# Reading a Binder Interface on GrdX: Guess, Then Check

## The surface being covered

The target is GrdX protein from Acetomicrobium, and the sequence shown may be one domain of it. The binder, a small helical protein of 91 residues, covers a patch built from one target helix and two neighboring loop stretches. The patch mixes greasy side chains with charged ones of both signs. Every structure and every verdict here comes from computation; nothing has been measured at the bench.

Target sequence: MSFFYEIISNNPRIKSFPNCTYIEGPVLDVLIALRDKVHRGYRILSHPLTGNLPASRRLFLSVVVFKPSLQQEDHFVDLDSIKLVESALDIYRNSKPSFPLQSTKAMEDMQYLDEELIMPVLRQCGITSQEGVH

Starting binder sequence: MDEDVEKVIDLLEEIMRKASDLDPEEEREVREAFRILKKLYEKNPEIAPDLLALVEFFSEDPDEGESDHPSILFTIVIILRHRYREAEEEQ

Predicted starting complex, target first:
Amino acid sequence: MSFFYEIISNNPRIKSFPNCTYIEGPVLDVLIALRDKVHRGYRILSHPLTGNLPASRRLFLSVVVFKPSLQQEDHFVDLDSIKLVESALDIYRNSKPSFPLQSTKAMEDMQYLDEELIMPVLRQCGITSQEGVH
Amino acid sequence: MDEDVEKVIDLLEEIMRKASDLDPEEEREVREAFRILKKLYEKNPEIAPDLLALVEFFSEDPDEGESDHPSILFTIVIILRHRYREAEEEQ
């Protein structure tokens, strides 16, 4: 199959991946951008709630979307994708951030965690980082 | 052994006991993470307060219903493996 894959992420470690739309903002901003893509005919490939982490503790989120190569019909909205993103939005809007860790290293840990959670999907799509992560 | 490292180990053991659904391979991975923690501390004792804060942060929130103990445990395992790999590469 030939699809147009895109990564939507606020994670600096994912920023260098091909076709990454980098969001400077919290996870909620990633989810808003994700919802906009779904309304433009993209389908969600990776679950936005991967890892089963509490929303209050998820600082970085990466999501892979795709649009079929026959994508001239932007008005089609995938119902399953809408359900996923609206559920994620509801969870994150109702959560209160509670991340008391203030070290640069803890931030790097959370970035690495997000990368590890999305890497199986990226490998399935044949997407590799230019920075040598394989 | 530093008091902070002992606290991290105690917290991880408690989380592991609460994560009752681990299969044998998962349990082996967690036990390896405990050994990795000890080696990291021996090489770089300054990491212990940072790791303690991380483990305490995740362990203090099981009652809110948003997480489960296996997910918390594997989050910590992933982070420990990452820090150990970085420490080996810097040698």
């Amino acid at each position: 199959m030939s699809f147009f894959y895109e990564i939507i992420s606020n994670n600096p470690r994912i920023k260098s991946f091909p076709n990454c739309t980098y969001i400077e903002g919290p996870v909620l901003d990633v989810l808003i951008a994700l919802r906009d893509k779904v309304h433009r005919g993209y389908r969600i490939l990776s679950h936005p709630l991967t890892g089963n982490l509490p929303a209050s503790r998820r600082l970085f989120l990466s999501v892979v979307v795709f649009k079929p190569s026959l994508q001239q019909e932007d008005h089609f909205v995938d119902l399953d994708s809408i359900k996923l993103v609206e559920s994620a939005l509801d969870i994150y809007r109702n959560s209160k951030p509670s991340f008391p860790l203030q070290s640069t290293k803890a931030m790097e840990d959370m970035q690495y965690l997000d990368e590890e959670l999305i890497m199986p999907v990226l490998r399935q799509c044949g997407i590799t980082s230019q920075e040598g992560v394989h | 052994m530093d008091e902070d490292v002992e606290k991290v180990i105690d917290l991880l053991e408690e989380i592991m006991r609460k994560a009752s659904d681990l299969d044998p391979e998962e349990e082996r991975e967690v036990r390896e993470a405990f050994r990795i923690l000890k080696k990291l501390y021996e090489k770089n004792p300054e990491i212990a307060p940072d790791l303690l804060a991380l483990v305490e942060f995740f362990s203090e929130d099981p009652d809110e219903g948003e997480s489960d103990h296996p997910s918390i445990l594997f989050t910590i395992v992933i982070i420990l493996r990452h820090r150990y790999r970085e420490a080996e590469e810097e040698q």

On the target, the helix offers K105, A106, D109, M110, Y112, L113 and E116. One loop stretch runs from G51 to L59 and includes R57; the other runs from S98 to S103.

The binder meets this patch with helices 3 and 4 and the loop between them. In the starting model, binder F57 and F58 lie against the target's R57 and its surroundings, and binder D61 forms a salt bridge with that arginine. Binder D50 H-bonds to target S103, and D68 to target N52. Along helix 4, T75 and I78 cover target L113, I79 touches D109, H82 rests on Y112, R83 pairs with D109, and E86 pairs with K105.

Each variant below is compared with the reference, meaning the best design so far. Try to guess each answer before reading it.

## Helix 4 over L113 and Y112

Does T75S, in helix 4, hurt the binder's binding?

Result: No, it is predicted to help, and the variant becomes the reference. T75 touches target L53 and L113; S75 keeps only L113. Nearby, binder F58 gives up the target's R57 and gains L113, while D68 gains contact with N52. E86 now sits near E108, a matching negative charge. Perhaps the smaller serine lets its neighbors settle better, though the contacts alone do not settle the matter.

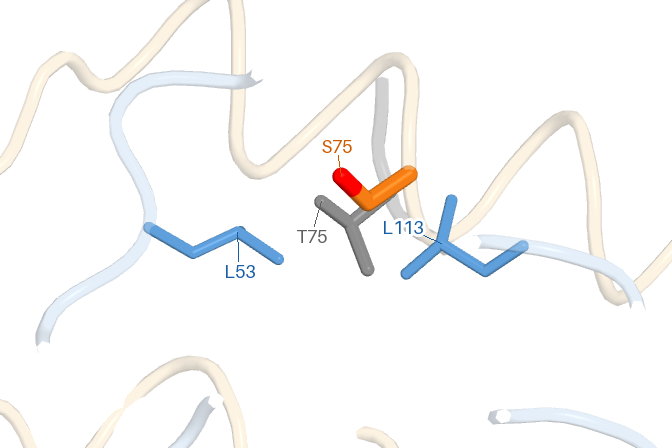
Close-up of T75S, with the old side chain in gray, the new one in orange, and target residues L53 and L113 in blue. In every panel, a dashed line is a polar contact in that particular model; a bond that most other predictions lack is treated as absent in the text.

Is L54A + I78V, in helices 3 and 4, harmful or helpful to the complex with the target?

Result: Harmful, by prediction, so the reference stays. L54 makes only slight contact with target D109, and A54 makes none that lasts. V78 still touches the same Y112, L113 and E116 as I78. The binder shifts in the model, and E86 loses its salt bridge with K105; D68 loses N52, although S71 gains an H-bond to it. Both swaps trim nonpolar bulk, a plausible cause, but the pair cannot say which matters more.

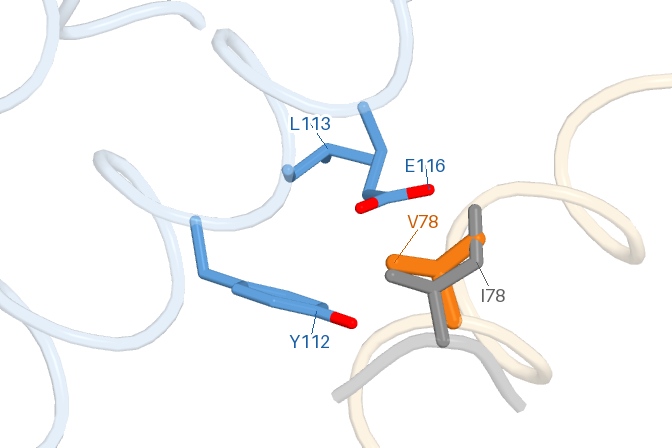
Close-up of I78V with target residues Y112, L113 and E116.

## Helix 3 against the two loops

Does L54Q + F57M, both in helix 3, leave the binding affinity of the binder intact?

Result: Yes, predicted affinity is about the same, and the reference stays. Q54 gains contact with target L101, A106 and D109, plus an H-bond to D109. M57 keeps its backbone H-bond to the target's R57 but trades F99 and M110 for P100 and L101. Binder F58 loses L113, and D50 now lies near D109, negative beside negative. Gains and losses appear to offset each other.

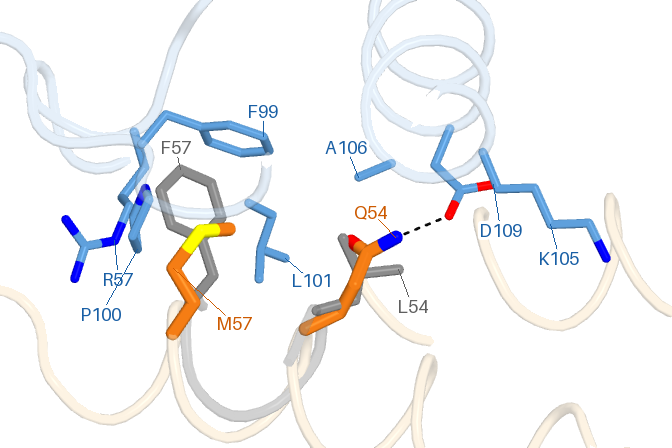
Close-up of L54Q and F57M with target residues R57, F99, P100, L101, K105, A106 and D109.

Would F57W, in helix 3, be a gain or a loss for binding to the target?

Result: A gain, by prediction, and W57 enters the reference. F57 touches the target's R57, F99 and M110. W57 keeps all three, adds L59, S98 and P100, and its side chain H-bonds to the backbone of S98. The backbone H-bond to R57 remains. Nearby, D50 regains its H-bond to S103. The likely reason is that tryptophan is larger than phenylalanine, still aromatic, and able to H-bond. Since this swap is made alone, the gain belongs to it.

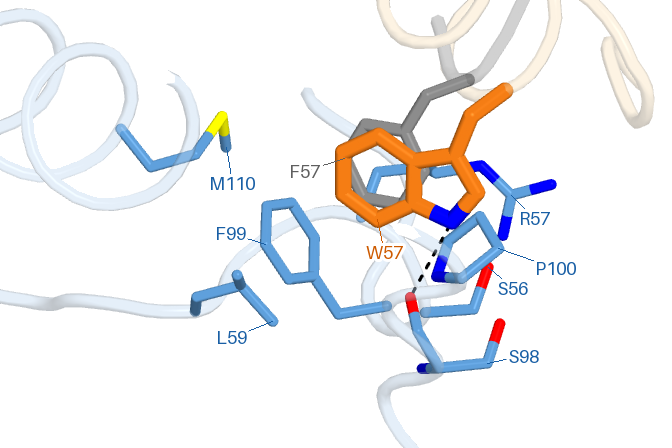
Close-up of F57W with target residues S56, R57, L59, S98, F99, P100 and M110.

Does W57Q + S75V, in helices 3 and 4, hurt the binder's binding?

Result: Yes, it is predicted to hurt binding badly, and the reference stays. Q57 keeps the backbone H-bond to the target's R57, but its side chain touches only P100, and the H-bond to S98 is gone. V75, by contrast, gains L53 while keeping L113. The contacts therefore point toward position 57, where glutamine lacks tryptophan's broad aromatic surface. That remains an inference, because the swaps are not tested apart.

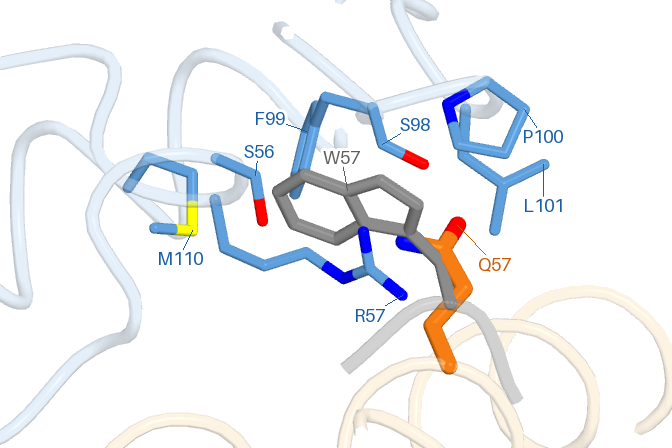
Close-up of W57Q with target residues S56, R57, S98, F99, P100, L101 and M110.

## The charged edge around K105 and D109

Is D50R + E60Q, in helix 3 and the loop after it, harmful or helpful to the complex with the target?

Result: Harmful, according to the model, so the reference stays. D50 H-bonds to target S103; R50 loses that bond and only grazes S103, K105 and A106. Q60 gains a backbone H-bond to the target's R57, where E60 makes only slight contact. A likely problem is that R50 brings positive charge close to K105, which is also positive, though the pairing leaves some doubt.

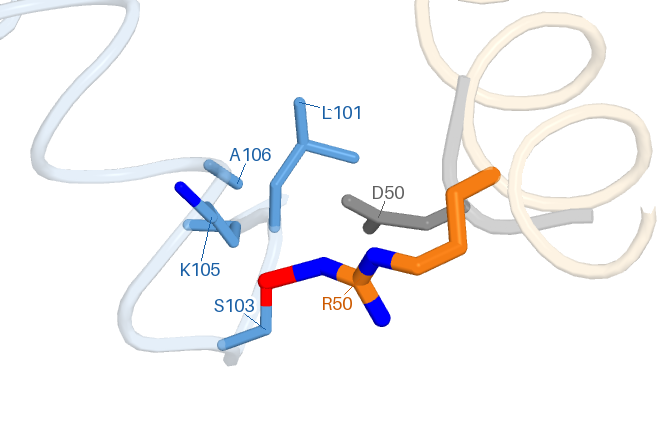
Close-up of D50R with target residues L101, S103, K105 and A106.

Does R85S + E86Q, in helix 4, leave the binding affinity of the binder intact?

Result: Yes, affinity is predicted to be nearly unchanged, and the reference stays. R85 gives up its H-bond to target Y112, and S85 finds no replacement. Q86 gives up the salt bridge with K105 but also removes a negative charge from beside E108. Binder D63 gains an H-bond to S56. Losing one attraction and one repulsion together may explain the small net effect.

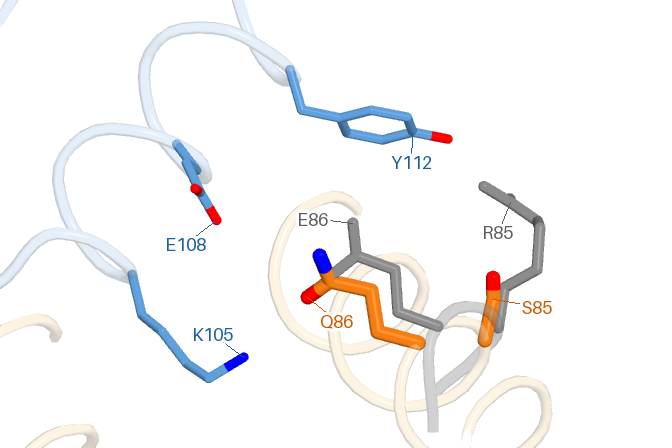
Close-up of R85S and E86Q with target residues K105, E108 and Y112.

Would D50S + I78Q + E86D, across helices 3 and 4, be a gain or a loss for binding to the target?

Result: A loss, and a large one by prediction; the reference stays. Beforehand, D50 H-bonds to target S103, I78 covers Y112, L113 and E116, and E86 pairs with K105. Afterward the model cannot place the binder reliably, so no new contacts can be read. Putting polar glutamine against greasy L113 is a reasonable suspect, but three swaps arrive together and none can be singled out.

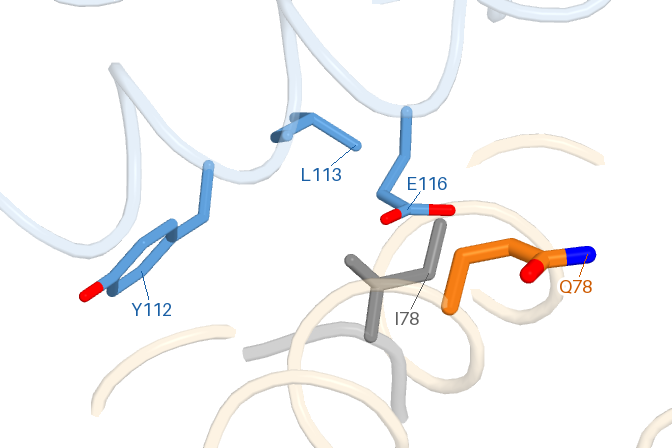
Close-up of I78Q with target residues Y112, L113 and E116.

Does D61N + H82M + R83Y, in the loop and helix 4, hurt the binder's binding?

Result: Yes, the predicted harm is large, and the reference stays. In the reference, D61 has no lasting contact, H82 rests on target Y112, and R83 touches K105 and forms a salt bridge with D109. The variant has no trustworthy placement to compare. Tyrosine cannot supply arginine's positive charge opposite D109, which may contribute, but the shares of the three swaps stay unknown.

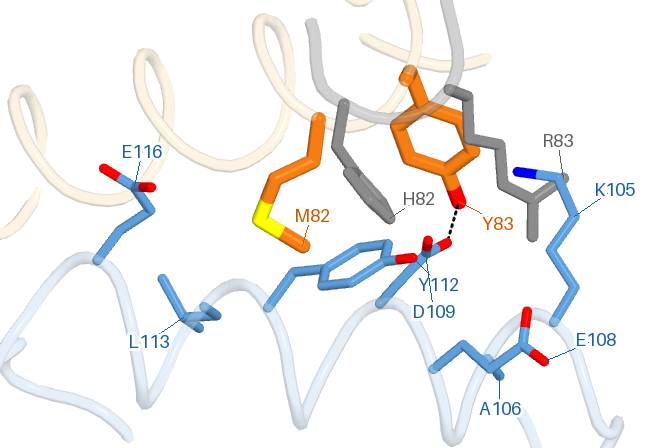
Close-up of H82M and R83Y with target residues K105, A106, E108, D109, Y112, L113 and E116.

## The start of helix 4 and position 58

Is S67D, in the loop leading into helix 4, harmful or helpful to the complex with the target?

Result: Neither; it is predicted to be roughly neutral, and the reference stays. Neither S67 nor D67 makes lasting contact with the target. Small changes appear next door, where binder D68 meets P54 and S71 H-bonds to the backbone of N52. A residue that does not touch the target would be expected to have little direct effect.

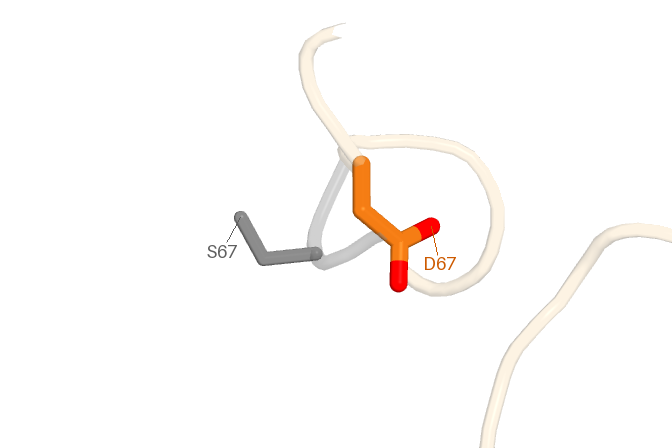
Close-up of S67D, with the old binder laid onto the new pose and no target residue close enough to be drawn.

Does F58N, in helix 3, leave the binding affinity of the binder intact?

Result: No, predicted affinity drops sharply, and the reference stays. F58 covers the target's R57, M110 and L113; N58 keeps only a faint touch on R57. Binder D50 also loses its H-bond to S103, and L54 its contact with D109. The probable reason is that small, polar asparagine cannot replace a large nonpolar side chain beside M110 and L113. This swap is made alone, so the loss is its own.

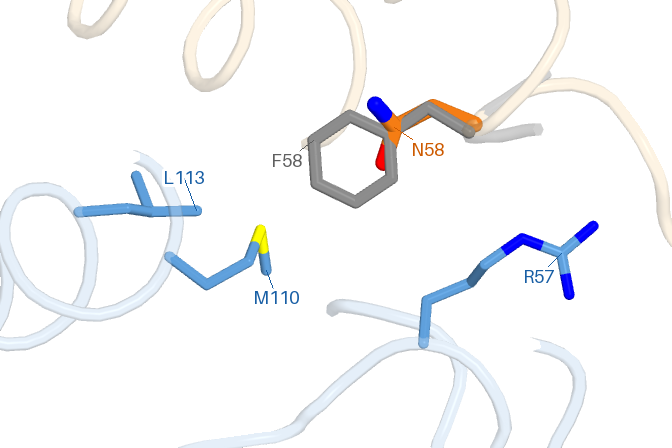
Close-up of F58N with target residues R57, M110 and L113.

Would F58M + S71G, in helices 3 and 4, be a gain or a loss for binding to the target?

Result: A gain, by prediction, and both swaps join the reference. Yet M58 keeps only M110 of the three residues F58 touches, and G71 loses the side-chain H-bond to the backbone of G51. The one new contact is binder I72 against P54. The contacts do not explain the improvement. They do fit the idea that position 58 accepts a nonpolar side chain other than phenylalanine.

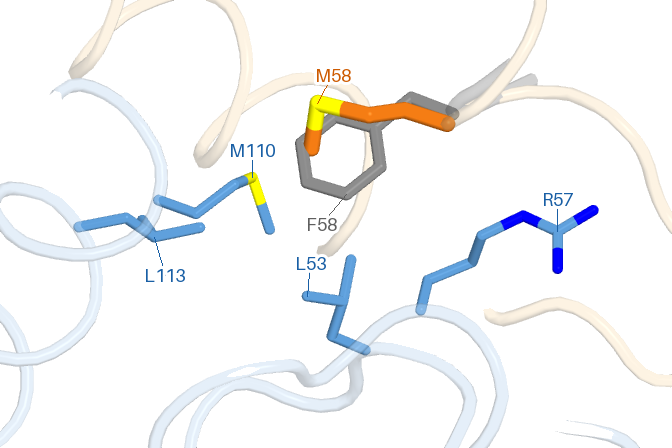
Close-up of F58M with target residues L53, R57, M110 and L113.

## Both helices together

Does W57D + I79H, in helices 3 and 4, hurt the binder's binding?

Result: Yes, heavily, by prediction, and the reference stays. W57 spans the target's R57, L59, S98, F99, P100 and M110, while I79 touches D109. With both replaced, the model offers no dependable interface. Aspartate is small and charged, a poor stand-in for tryptophan against F99 and P100, which probably matters; the part played by I79H cannot be separated.

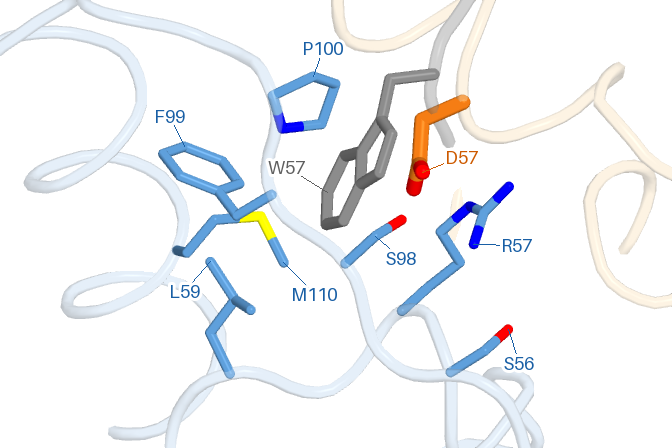
Close-up of W57D, with the variant laid onto the earlier design's pose, and target residues S56, R57, L59, S98, F99, P100 and M110.

Is I78V + R83Q, in helix 4, harmful or helpful to the complex with the target?

Result: Harmful, in the prediction, so the reference stays. V78 again touches the same Y112, L113 and E116 as I78. Q83 still meets D109 and adds K105, but an H-bond to D109 takes the place of the salt bridge. Loss of arginine's charge is one likely cause, and valine's smaller size may be another.

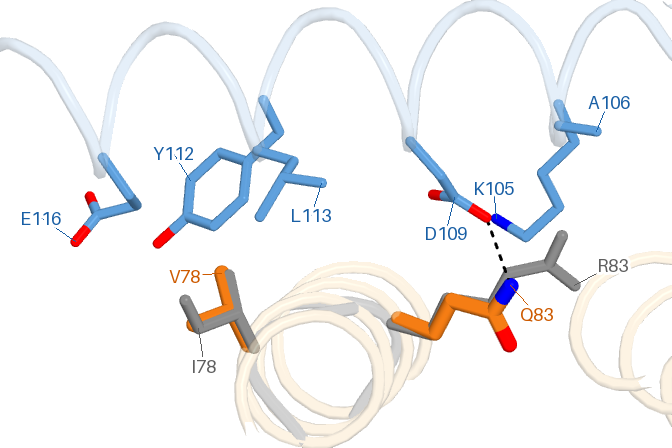
Close-up of I78V and R83Q with target residues K105, A106, D109, Y112, L113 and E116.

## The loop at R57 and the residues behind it

Does V8I + E60S, in helix 1 and the loop after helix 3, leave the binding affinity of the binder intact?

Result: No, affinity is predicted to increase, and both swaps enter the reference. Position 8 has no lasting target contact before or after. E60 meets the target's R57 through a backbone H-bond, whereas S60 uses its side chain. Binder R83 also gains contact with K105. These changes are modest and do not fully account for the gain, which the two swaps share.

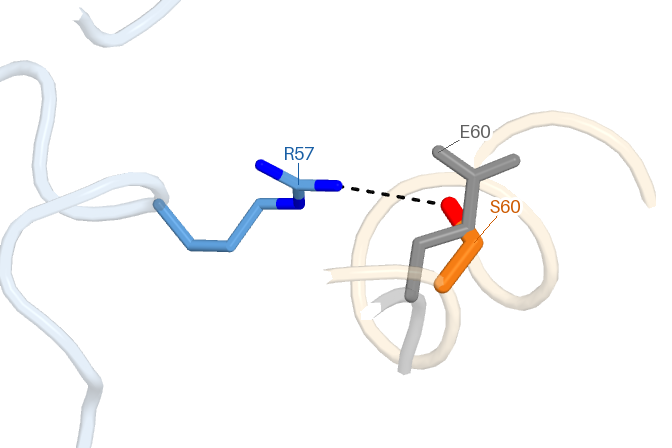
Close-up of E60S with target residue R57.

Would Y41A + I47D + S67D, in helix 2, helix 3 and the loop before helix 4, be a gain or a loss for binding to the target?

Result: A gain, by prediction, and the variant becomes the reference. I47 touches nothing on the target, while D47 forms a salt bridge with K105. A41 has no contact, just like Y41, and D67 only grazes N52. Binder E86 loses its own salt bridge with K105, and D61 its H-bond to S56. Opposite charges at D47 and K105 offer the clearest reason, though the three swaps are not separated.

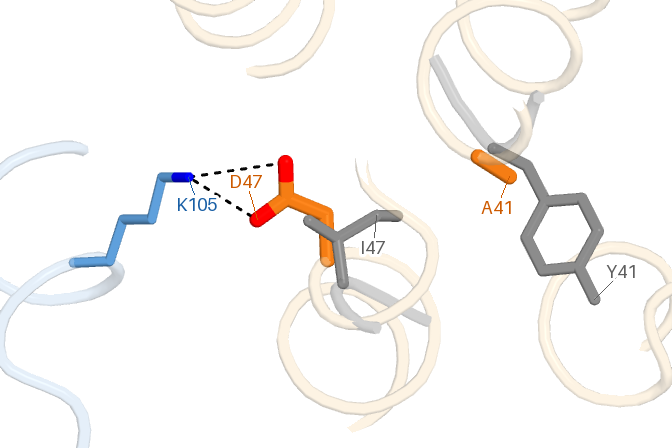
Close-up of Y41A and I47D with target residue K105.

No further variant follows, so this last reference is the best design overall, predicted to bind far better than the starting one.

Best binder sequence: MDEDVEKIIDLLEEIMRKASDLDPEEEREVREAFRILKKLAEKNPEDAPDLLALVEWMSSDPDEGEDDHPGILFSIVIILRHRYREAEEEQ

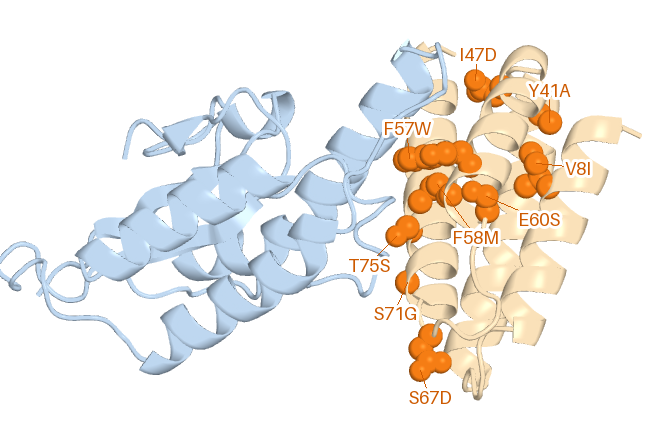
The whole final complex, with the target in pale blue, the binder in pale orange, and the side chains that differ from the start as orange spheres.

## What this target wants from a binder

The predictions favor a large aromatic side chain at binder position 57, set against the target's R57, F99, P100 and M110. Tryptophan improves on phenylalanine when tested alone. Glutamine and aspartate there appear only in variants that fail badly, always with a companion swap.

Position 58 favors a nonpolar side chain near M110. Phenylalanine and methionine both serve, while asparagine alone is very costly. Position 78 favors isoleucine over Y112 and L113; valine and glutamine there appear only in losing variants, though never alone. At position 75, small serine is predicted to beat threonine.

Charge needs matching to its surroundings. Arginine at 83 suits D109, and both variants that remove it do worse, again in company. Aspartate at 47 suits K105, and aspartate at 50 suits S103, whereas arginine at 50 brings positive charge toward K105. Position 86 seems more forgiving, since the best design does without its salt bridge. Near the target's R57, serine at position 60 appears in a winning pair.

The predictions advise against polar replacements at 57 and 58, and against like charges placed face to face without good reason. Positions 54, 79 and 82 remain open questions, because they change only alongside other residues.